Researcher: The target is a bacterial RidA family protein: MPHDALATSSAQPAASSAPQLHHLQPAGLYDATPNGYTHVVTVHGPAQWAFVSGQGGENQAGDLPDSFAAQAQQALSNLKLALQAAGADMGQVVKLTLLIVDHSEARFNDWQAAVRLHWSDGAPGDGAPSNTLPRFPACTLIPVPRLALPGMLIEVDAVAALPAHAQPARPPLWV

The starting minibinder is: SFIDLVEFERRKYPKKLGSFLAALLAAAEQEGDDDLADLVRELFEANDDGDDDEIDRLVRDYR

Structure prediction before any mutation:
Amino acid sequence: MPHDALATSSAQPAASSAPQLHHLQPAGLYDATPNGYTHVVTVHGPAQWAFVSGQGGENQAGDLPDSFAAQAQQALSNLKLALQAAGADMGQVVKLTLLIVDHSEARFNDWQAAVRLHWSDGAPGDGAPSNTLPRFPACTLIPVPRLALPGMLIEVDAVAALPAHAQPARPPLWV
Amino acid sequence: SFIDLVEFERRKYPKKLGSFLAALLAAAEQEGDDDLADLVRELFEANDDGDDDEIDRLVRDYR
């Protein structure tokens, strides 16, 4: 059935249409913030939901950098681009799922460093720079024997909660 | 700025600063920011050497 895009009759969203994310580090659990994640993230209020497929370290041409650190950085950059296509950003990520080949303490530290380029632990008065976001998403890390492509060392997916009236980035021009 | 990220990481997770600088270098190279990449390489070497005074100098001079 053909219809006009954006042909909704309802009023524009009121102020504060964004869902509220609450980041919980329960006192009965160990403190996860030094490890770069939050134990529980709850979402309150009306939301649209984006489910982002696992992002690897491939660049736009499909090439994989050799090092795990470079793949982790590219994977998070790819995740950011995928979120932007849905009208979201990294601050709306509720949960990450991280798959790592040949997990080790060194790779865990490289992942944590990449995470801290995007999110901080959000302590009040901590002076966190404006180019990071205040709280870590929830996260599950899963060591795996291999991923889909030879040389692929990391894959990360995300679930994000967006304002109920968020609009995706404008699509590429269709001829 | 990225130097603010370095100071924040250095304060909060000083034992992980090396990994953070490696991630920042990868990001600078991905964006083609040669000046940042050069600074981050100097910071990485100073941190690897345990030279806190050199890190302080590099941060101060960048600002």

Modeller: All the structures and effects here come from prediction, and none from measurement.

Researcher: The first mutant of the binder has asparagine in place of Ser1 and phenylalanine in place of both Tyr13 and Leu24. What do the original residues touch?

Modeller: On the target, Ser1 grazes Asn131, Leu24 rests on Leu117, and Tyr13 lies against Pro34 and Arg116 while hydrogen bonding to Asp121. The combination is predicted to be very harmful, leaving no reliable binding pose. Phenylalanine lacks the hydroxyl that bonds to Asp121, which may matter, but the three mutations cannot be judged separately.

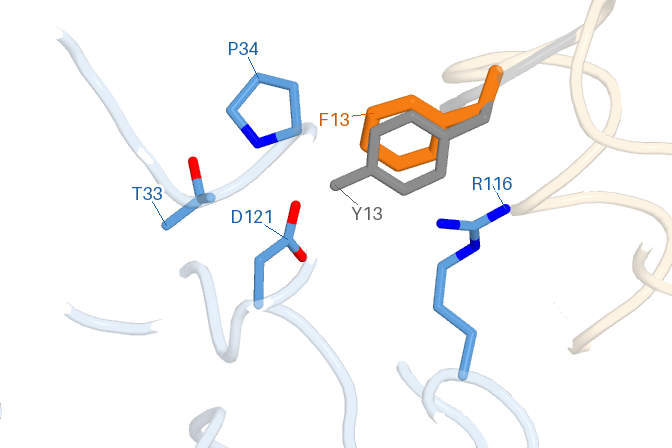
Phenylalanine in place of Tyr13, overlaid on the earlier pose near target Pro34, Arg116 and Asp121, with the old side chain gray, the new one orange and target residues blue. The close-ups each come from a single predicted structure, whose polar contacts are dashed; only those that persist from model to model count as bonds in the text.

Researcher: What about arginine in place of Ala22, in the binder's second helix?

Modeller: The alanine has no lasting contact with the target. This mutation is predicted to be helpful, and the mutant becomes the baseline. Arg22 reaches target Ala69 and Asp110, forming a salt bridge with the latter, so length and positive charge probably both count. Nearby, binder Ala26 settles against target Ala70 and Gln73, while Leu24 eases away from target Leu117.

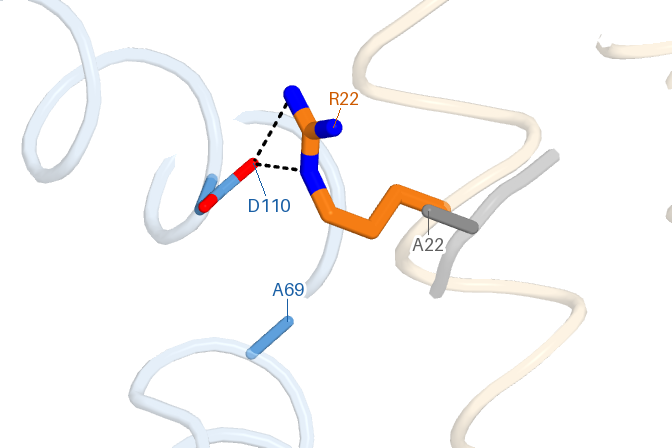
Arginine in place of Ala22, with target Ala69 and Asp110.

Researcher: Next comes tyrosine in place of both Phe2 and Phe8, with asparagine in place of Lys16.

Modeller: In the first helix, Phe2 has no regular partner and Phe8 lies on target Ala128 and Pro129. Lys16, in the following loop, hydrogen bonds to the backbone of target Pro34 but sits near the similarly charged Arg116. The set is predicted to be helpful, and all three are kept. Tyr2 meets target Leu117, Tyr8 hydrogen bonds to target Asp121, and Asn16 bonds to the backbone of target Asn109. Added contacts and reduced repulsion could each contribute.

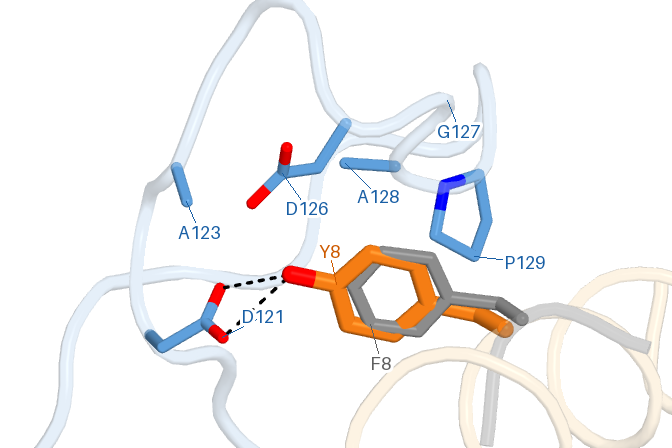
Tyrosine in place of Phe8, with target Asp121, Asp126, Ala128 and Pro129.

Researcher: How does the binder fare with asparagine in place of Lys12, alanine in place of Ser19 and aspartate in place of Glu45?

Modeller: Lys12 forms a salt bridge with target Asp126, Ser19 touches target Asn109 and hydrogen bonds to Asp110, and Glu45, in the third helix, has no consistent target contact. Together the mutations are predicted to be harmful. Ala19 still touches Asn109, but both polar links disappear, as does the bond from binder Tyr8 to target Asp121. Any of these losses might be responsible.

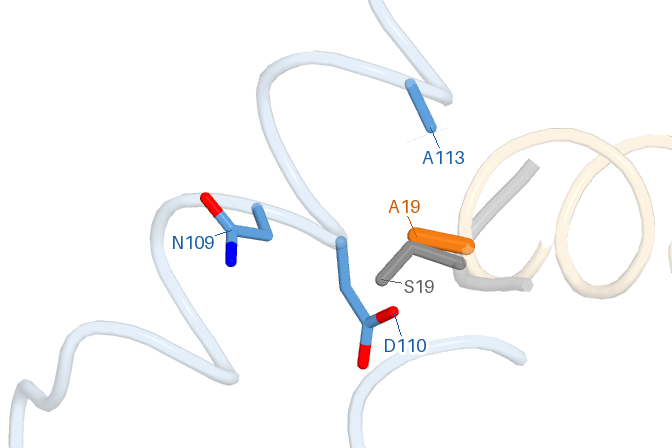
Alanine in place of Ser19, with target Asn109, Asp110 and Ala113.

Researcher: Along the second helix, take histidine in place of both Leu24 and Ala26, and asparagine in place of Ala27.

Modeller: Leu24 only brushes target Leu117. Both alanines sit against target Gln73, and Ala26 also meets Ala70. This mutant is predicted to be severely harmful, and the binder cannot be placed with confidence. Larger polar groups may crowd a close-fitting helix face, though there are no dependable contacts to confirm that.

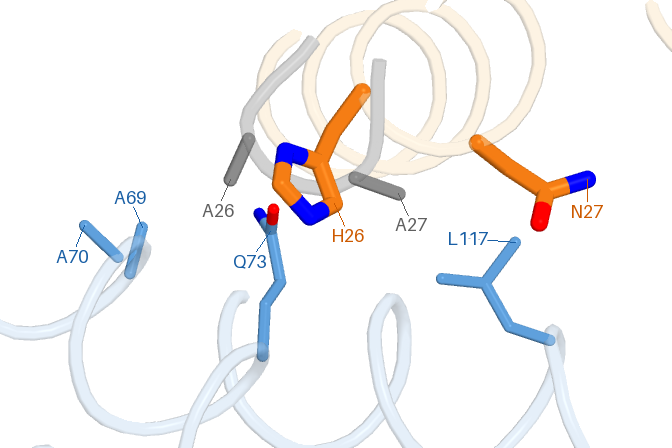
Histidine in place of Ala26 and asparagine in place of Ala27, with target Ala69, Ala70, Gln73 and Leu117.

Researcher: And aspartate in place of both Asn16 and Phe20, with leucine in place of Ala27?

Modeller: Asn16 bonds to the backbone of target Asn109, Phe20 covers target Ala113, Arg116 and Leu117, and Ala27 meets target Gln73. These mutations are predicted to be very harmful. No trustworthy pose emerges. Putting a charge on the largely nonpolar patch beneath Phe20 is a plausible cause, but this mutant does not isolate it.

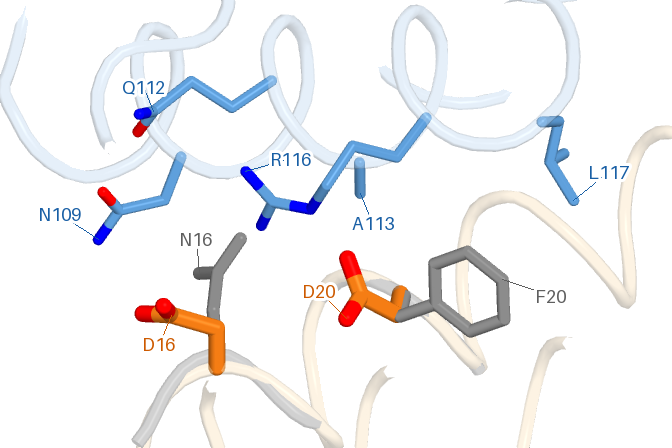
Aspartate in place of Asn16 and Phe20, overlaid on the earlier pose near target Asn109, Ala113, Arg116 and Leu117.

Researcher: Binder Arg22 touches target Ala69 and pairs with Asp110. What happens with asparagine in place of Arg22?

Modeller: That is predicted to be harmful, so arginine stays. Asn22 holds no steady contact, presumably because it is too short, and being neutral it cannot form the salt bridge. The binder's first helix also loses some contact with target Arg116 and Asp126.

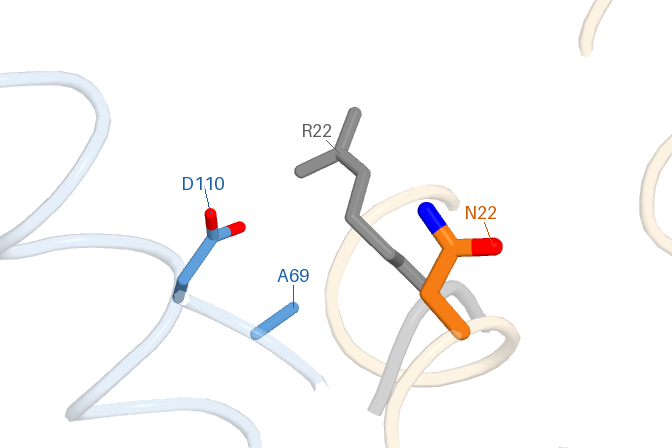
Asparagine in place of Arg22, with target Ala69 and Asp110.

Researcher: In the first helix, consider tyrosine in place of Leu5, which leans on target Leu133.

Modeller: The mutation is predicted to be harmful. Tyr5 keeps Leu133 and adds target Pro129, while binder Gln30 loses touch with target Gln74. The contacts do not clearly explain the decline.

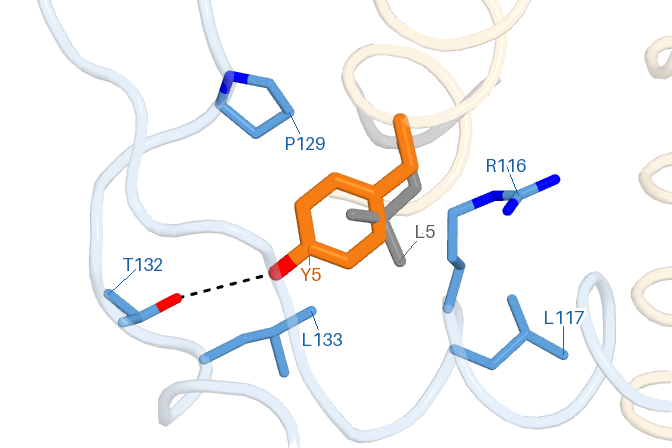
Tyrosine in place of Leu5, with target Pro129, Thr132 and Leu133.

Researcher: What of isoleucine in place of Ala23, which faces target Ala113 from the second helix?

Modeller: It is predicted to be helpful and joins the baseline. Ile23 retains Ala113 and extends to target Ala69, Asp110 and Ala114, although binder Tyr8 slips off target Asp126. The larger hydrophobic side chain probably fills space left open among the target's small alanines.

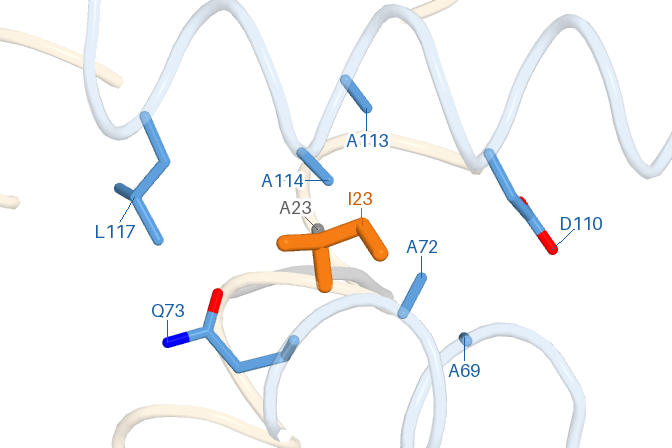
Isoleucine in place of Ala23, with target Ala69, Asp110, Ala113 and Ala114.

Researcher: One turn along, Ala26 sits against target Ala70 and Gln73. How about phenylalanine in place of Ala26?

Modeller: Here the change is predicted to be harmful. The ring adds target Ala69, but binder Tyr8 and Tyr13 both lose their hydrogen bonds to target Asp121, and Asp4 leaves target Pro129. Its bulk may shift the binder, trading distant interactions for local packing.

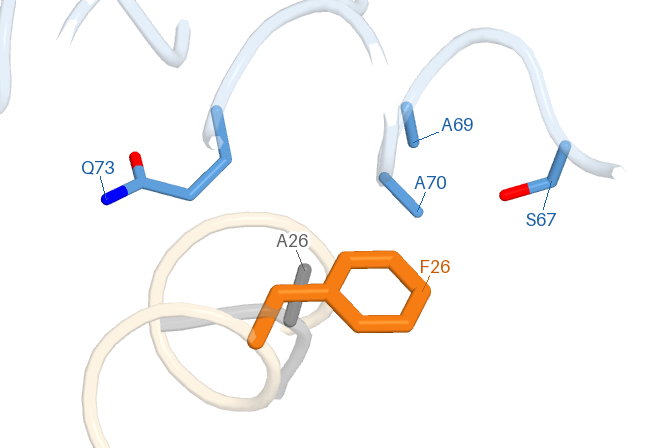
Phenylalanine in place of Ala26, with target Ala69, Ala70 and Gln73.

Researcher: Suppose the only mutation is aspartate in place of Phe20, the ring spanning target Ala113, Arg116 and Leu117.

Modeller: Even alone, it is predicted to be very harmful. Asp20 scarcely reaches Ala113, and the hydrogen bonds from binder Tyr8 and Asn16 to the target vanish. A short, charged side chain appears unable to replace the ring's broad nonpolar surface.

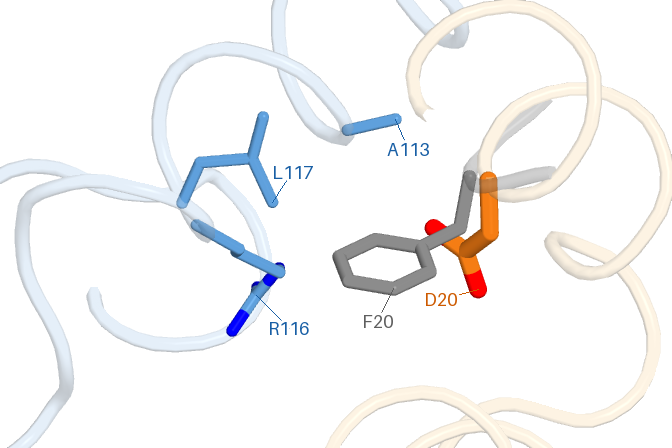
Aspartate in place of Phe20, with target Ala113, Arg116 and Leu117.

Researcher: Another mutant has valine in place of Tyr8, lysine in place of Tyr13 and alanine in place of Leu24.

Modeller: Both tyrosines bond to target Asp121. Tyr8 also lies on target Ala128 and Pro129, Tyr13 on Pro34 and Arg116, and Leu24 skims Leu117. The trio is predicted to be highly harmful, with no credible pose. Removing both tyrosines is a likely cause, and lysine might repel Arg116, but their shares are unknown.

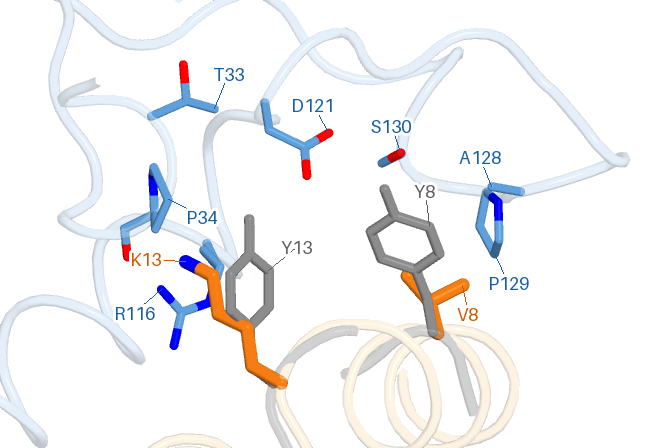
Valine in place of Tyr8 and lysine in place of Tyr13, overlaid on the earlier pose near target Pro34, Arg116, Asp121 and Pro129.

Researcher: What does proline in place of Arg22 do, given the arginine's contacts with target Ala69 and Asp110?

Modeller: It is predicted to be very harmful. Pro22 keeps neither contact, binder Tyr8 and Tyr13 lose their bonds to target Asp121, and Phe20 parts from target Arg116. Beyond removing the salt bridge, proline may distort the second helix, since it cannot donate a backbone hydrogen bond.

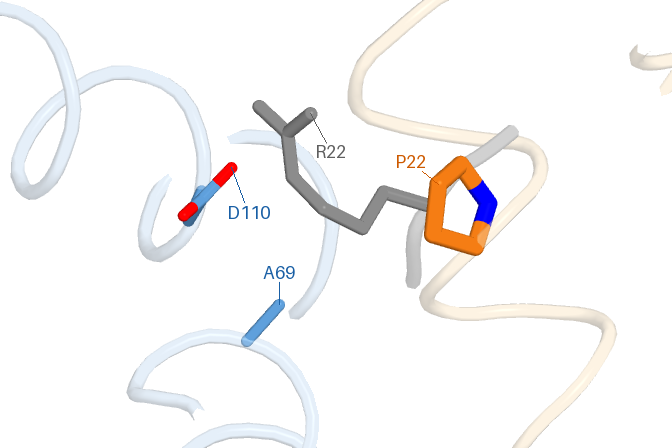
Proline in place of Arg22, with target Ala69 and Asp110.

Researcher: And valine in place of Phe20, over target Ala113, Arg116 and Leu117?

Modeller: Valine is predicted to be strongly harmful. It reaches only Ala113, and binder Tyr13 and Asn16 lose their hydrogen bonds to the target. Taken with the aspartate mutant, this suggests that the position needs a large surface and that being hydrophobic is not enough.

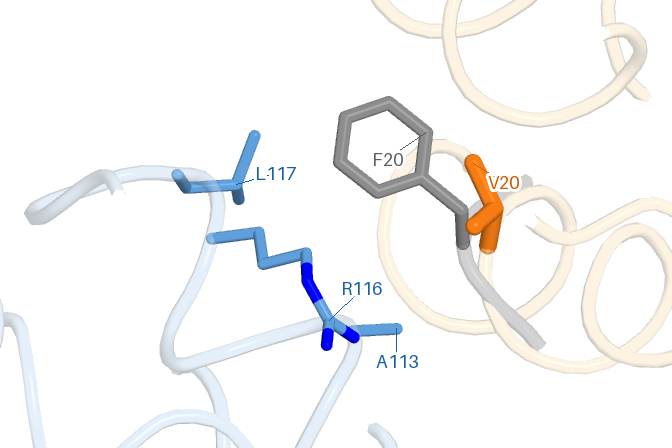
Valine in place of Phe20, with target Ala113, Arg116 and Leu117.

Researcher: Binder Tyr2 rests on target Leu117. What follows from isoleucine in place of Tyr2?

Modeller: This is predicted to be harmless, with no real gain, so the baseline keeps tyrosine. Ile2 makes no persistent contact, implying that the packing here contributes little.

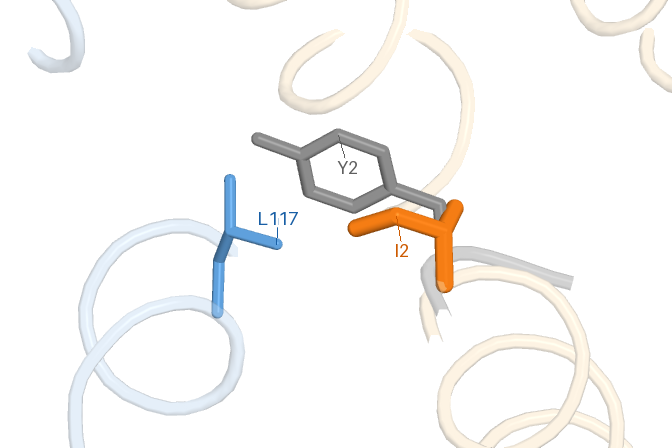
Isoleucine in place of Tyr2, with target Leu117.

Researcher: In the binder's loop, consider methionine in place of Tyr13, which touches target Pro34 and Arg116 and bonds to Asp121.

Modeller: The swap is predicted to be harmful. Methionine preserves both packing contacts but not the hydrogen bond. Binder Asp4 and Tyr8 also lose packing against the target loop around Pro129. The tyrosine's ring and hydroxyl may help hold this region in position.

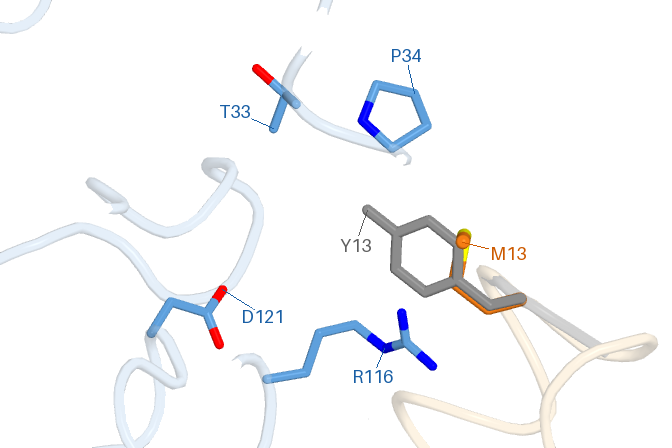
Methionine in place of Tyr13, with target Pro34, Arg116 and Asp121.

Researcher: How about asparagine in place of Ser19? The serine lies against target Asn109 and Asp110, hydrogen bonding to the latter.

Modeller: That mutation is predicted to be harmless, leaving things about level, and serine stays. Asn19 still touches Asn109 and bonds to Asp110, so either small hydrogen bond donor seems to serve.

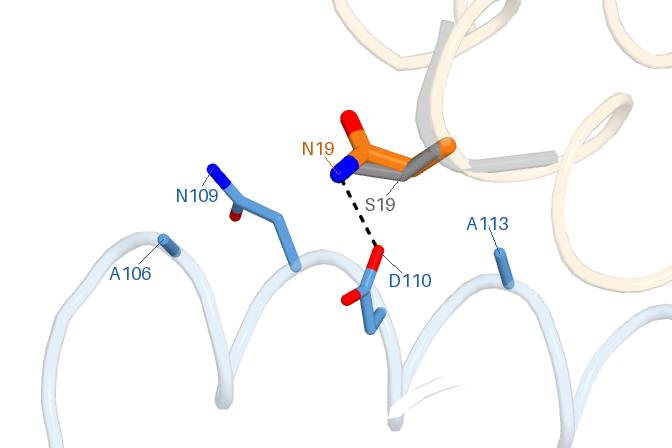
Asparagine in place of Ser19, with target Asn109 and Asp110.

Researcher: Now take methionine in place of Tyr8, tryptophan in place of Tyr13 and valine in place of Leu24.

Modeller: The tyrosines share target Asp121, with Tyr8 also on Ala128 and Pro129 and Tyr13 on Pro34 and Arg116. Leu24 grazes target Leu117. As a group, the mutations are predicted to be harmful. Met8 has no stable partner, Trp13 keeps only Arg116, and Val24 remains marginal. Losing the Asp121 bonds and the surrounding packing probably matters, though no single mutation can be blamed.

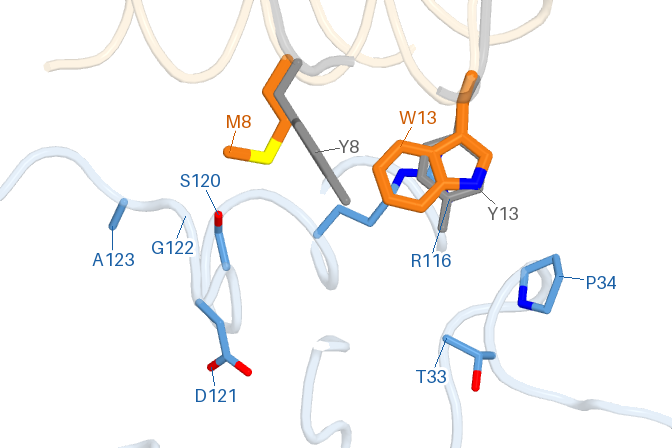
Methionine in place of Tyr8 and tryptophan in place of Tyr13, with target Pro34, Arg116 and Asp121.

Researcher: Which design ranks best overall?

Modeller: The one with tyrosine in place of Phe2 and Phe8, asparagine in place of Lys16, arginine in place of Ala22 and isoleucine in place of Ala23. It is predicted to be far better than the start, with a confidently modelled interface: SYIDLVEYERRKYPKNLGSFLRILLAAAEQEGDDDLADLVRELFEANDDGDDDEIDRLVRDYR

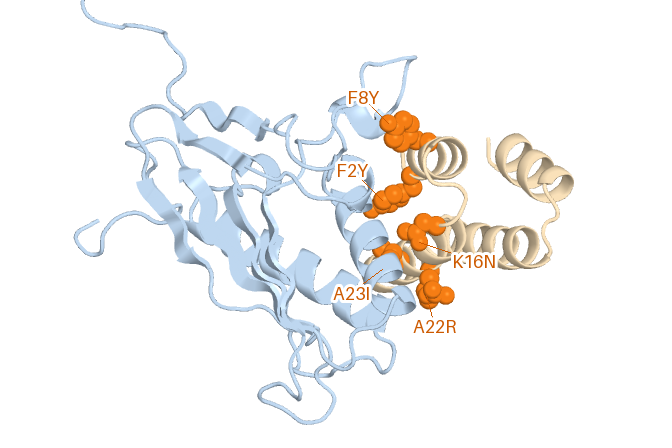
The final complex, with the target pale blue, the binder pale orange and side chains that differ from the start as orange spheres.

Researcher: So what does this target want from a binder?

Modeller: On the binder's second helix, the predictions favor a broad aromatic ring at position 20, over target Ala113, Arg116 and Leu117, and a hydrophobic side chain such as isoleucine at 23, among the target's alanines. Target Asp110 is best met by a long, positive residue at 22 and, apparently, a small hydrogen bond donor at 19. The favored design also has tyrosines at 8 and 13 bonding to target Asp121, and asparagine at 16 bonding to the backbone of target Asn109, although 8 and 16 change only alongside other positions. Position 2 looks more tolerant.

The predictions argue against aspartate or valine at 20, asparagine or proline at 22, and methionine at 13. They also disfavor bulky rings at 5 and 26, where extra local contact comes with losses elsewhere in the interface.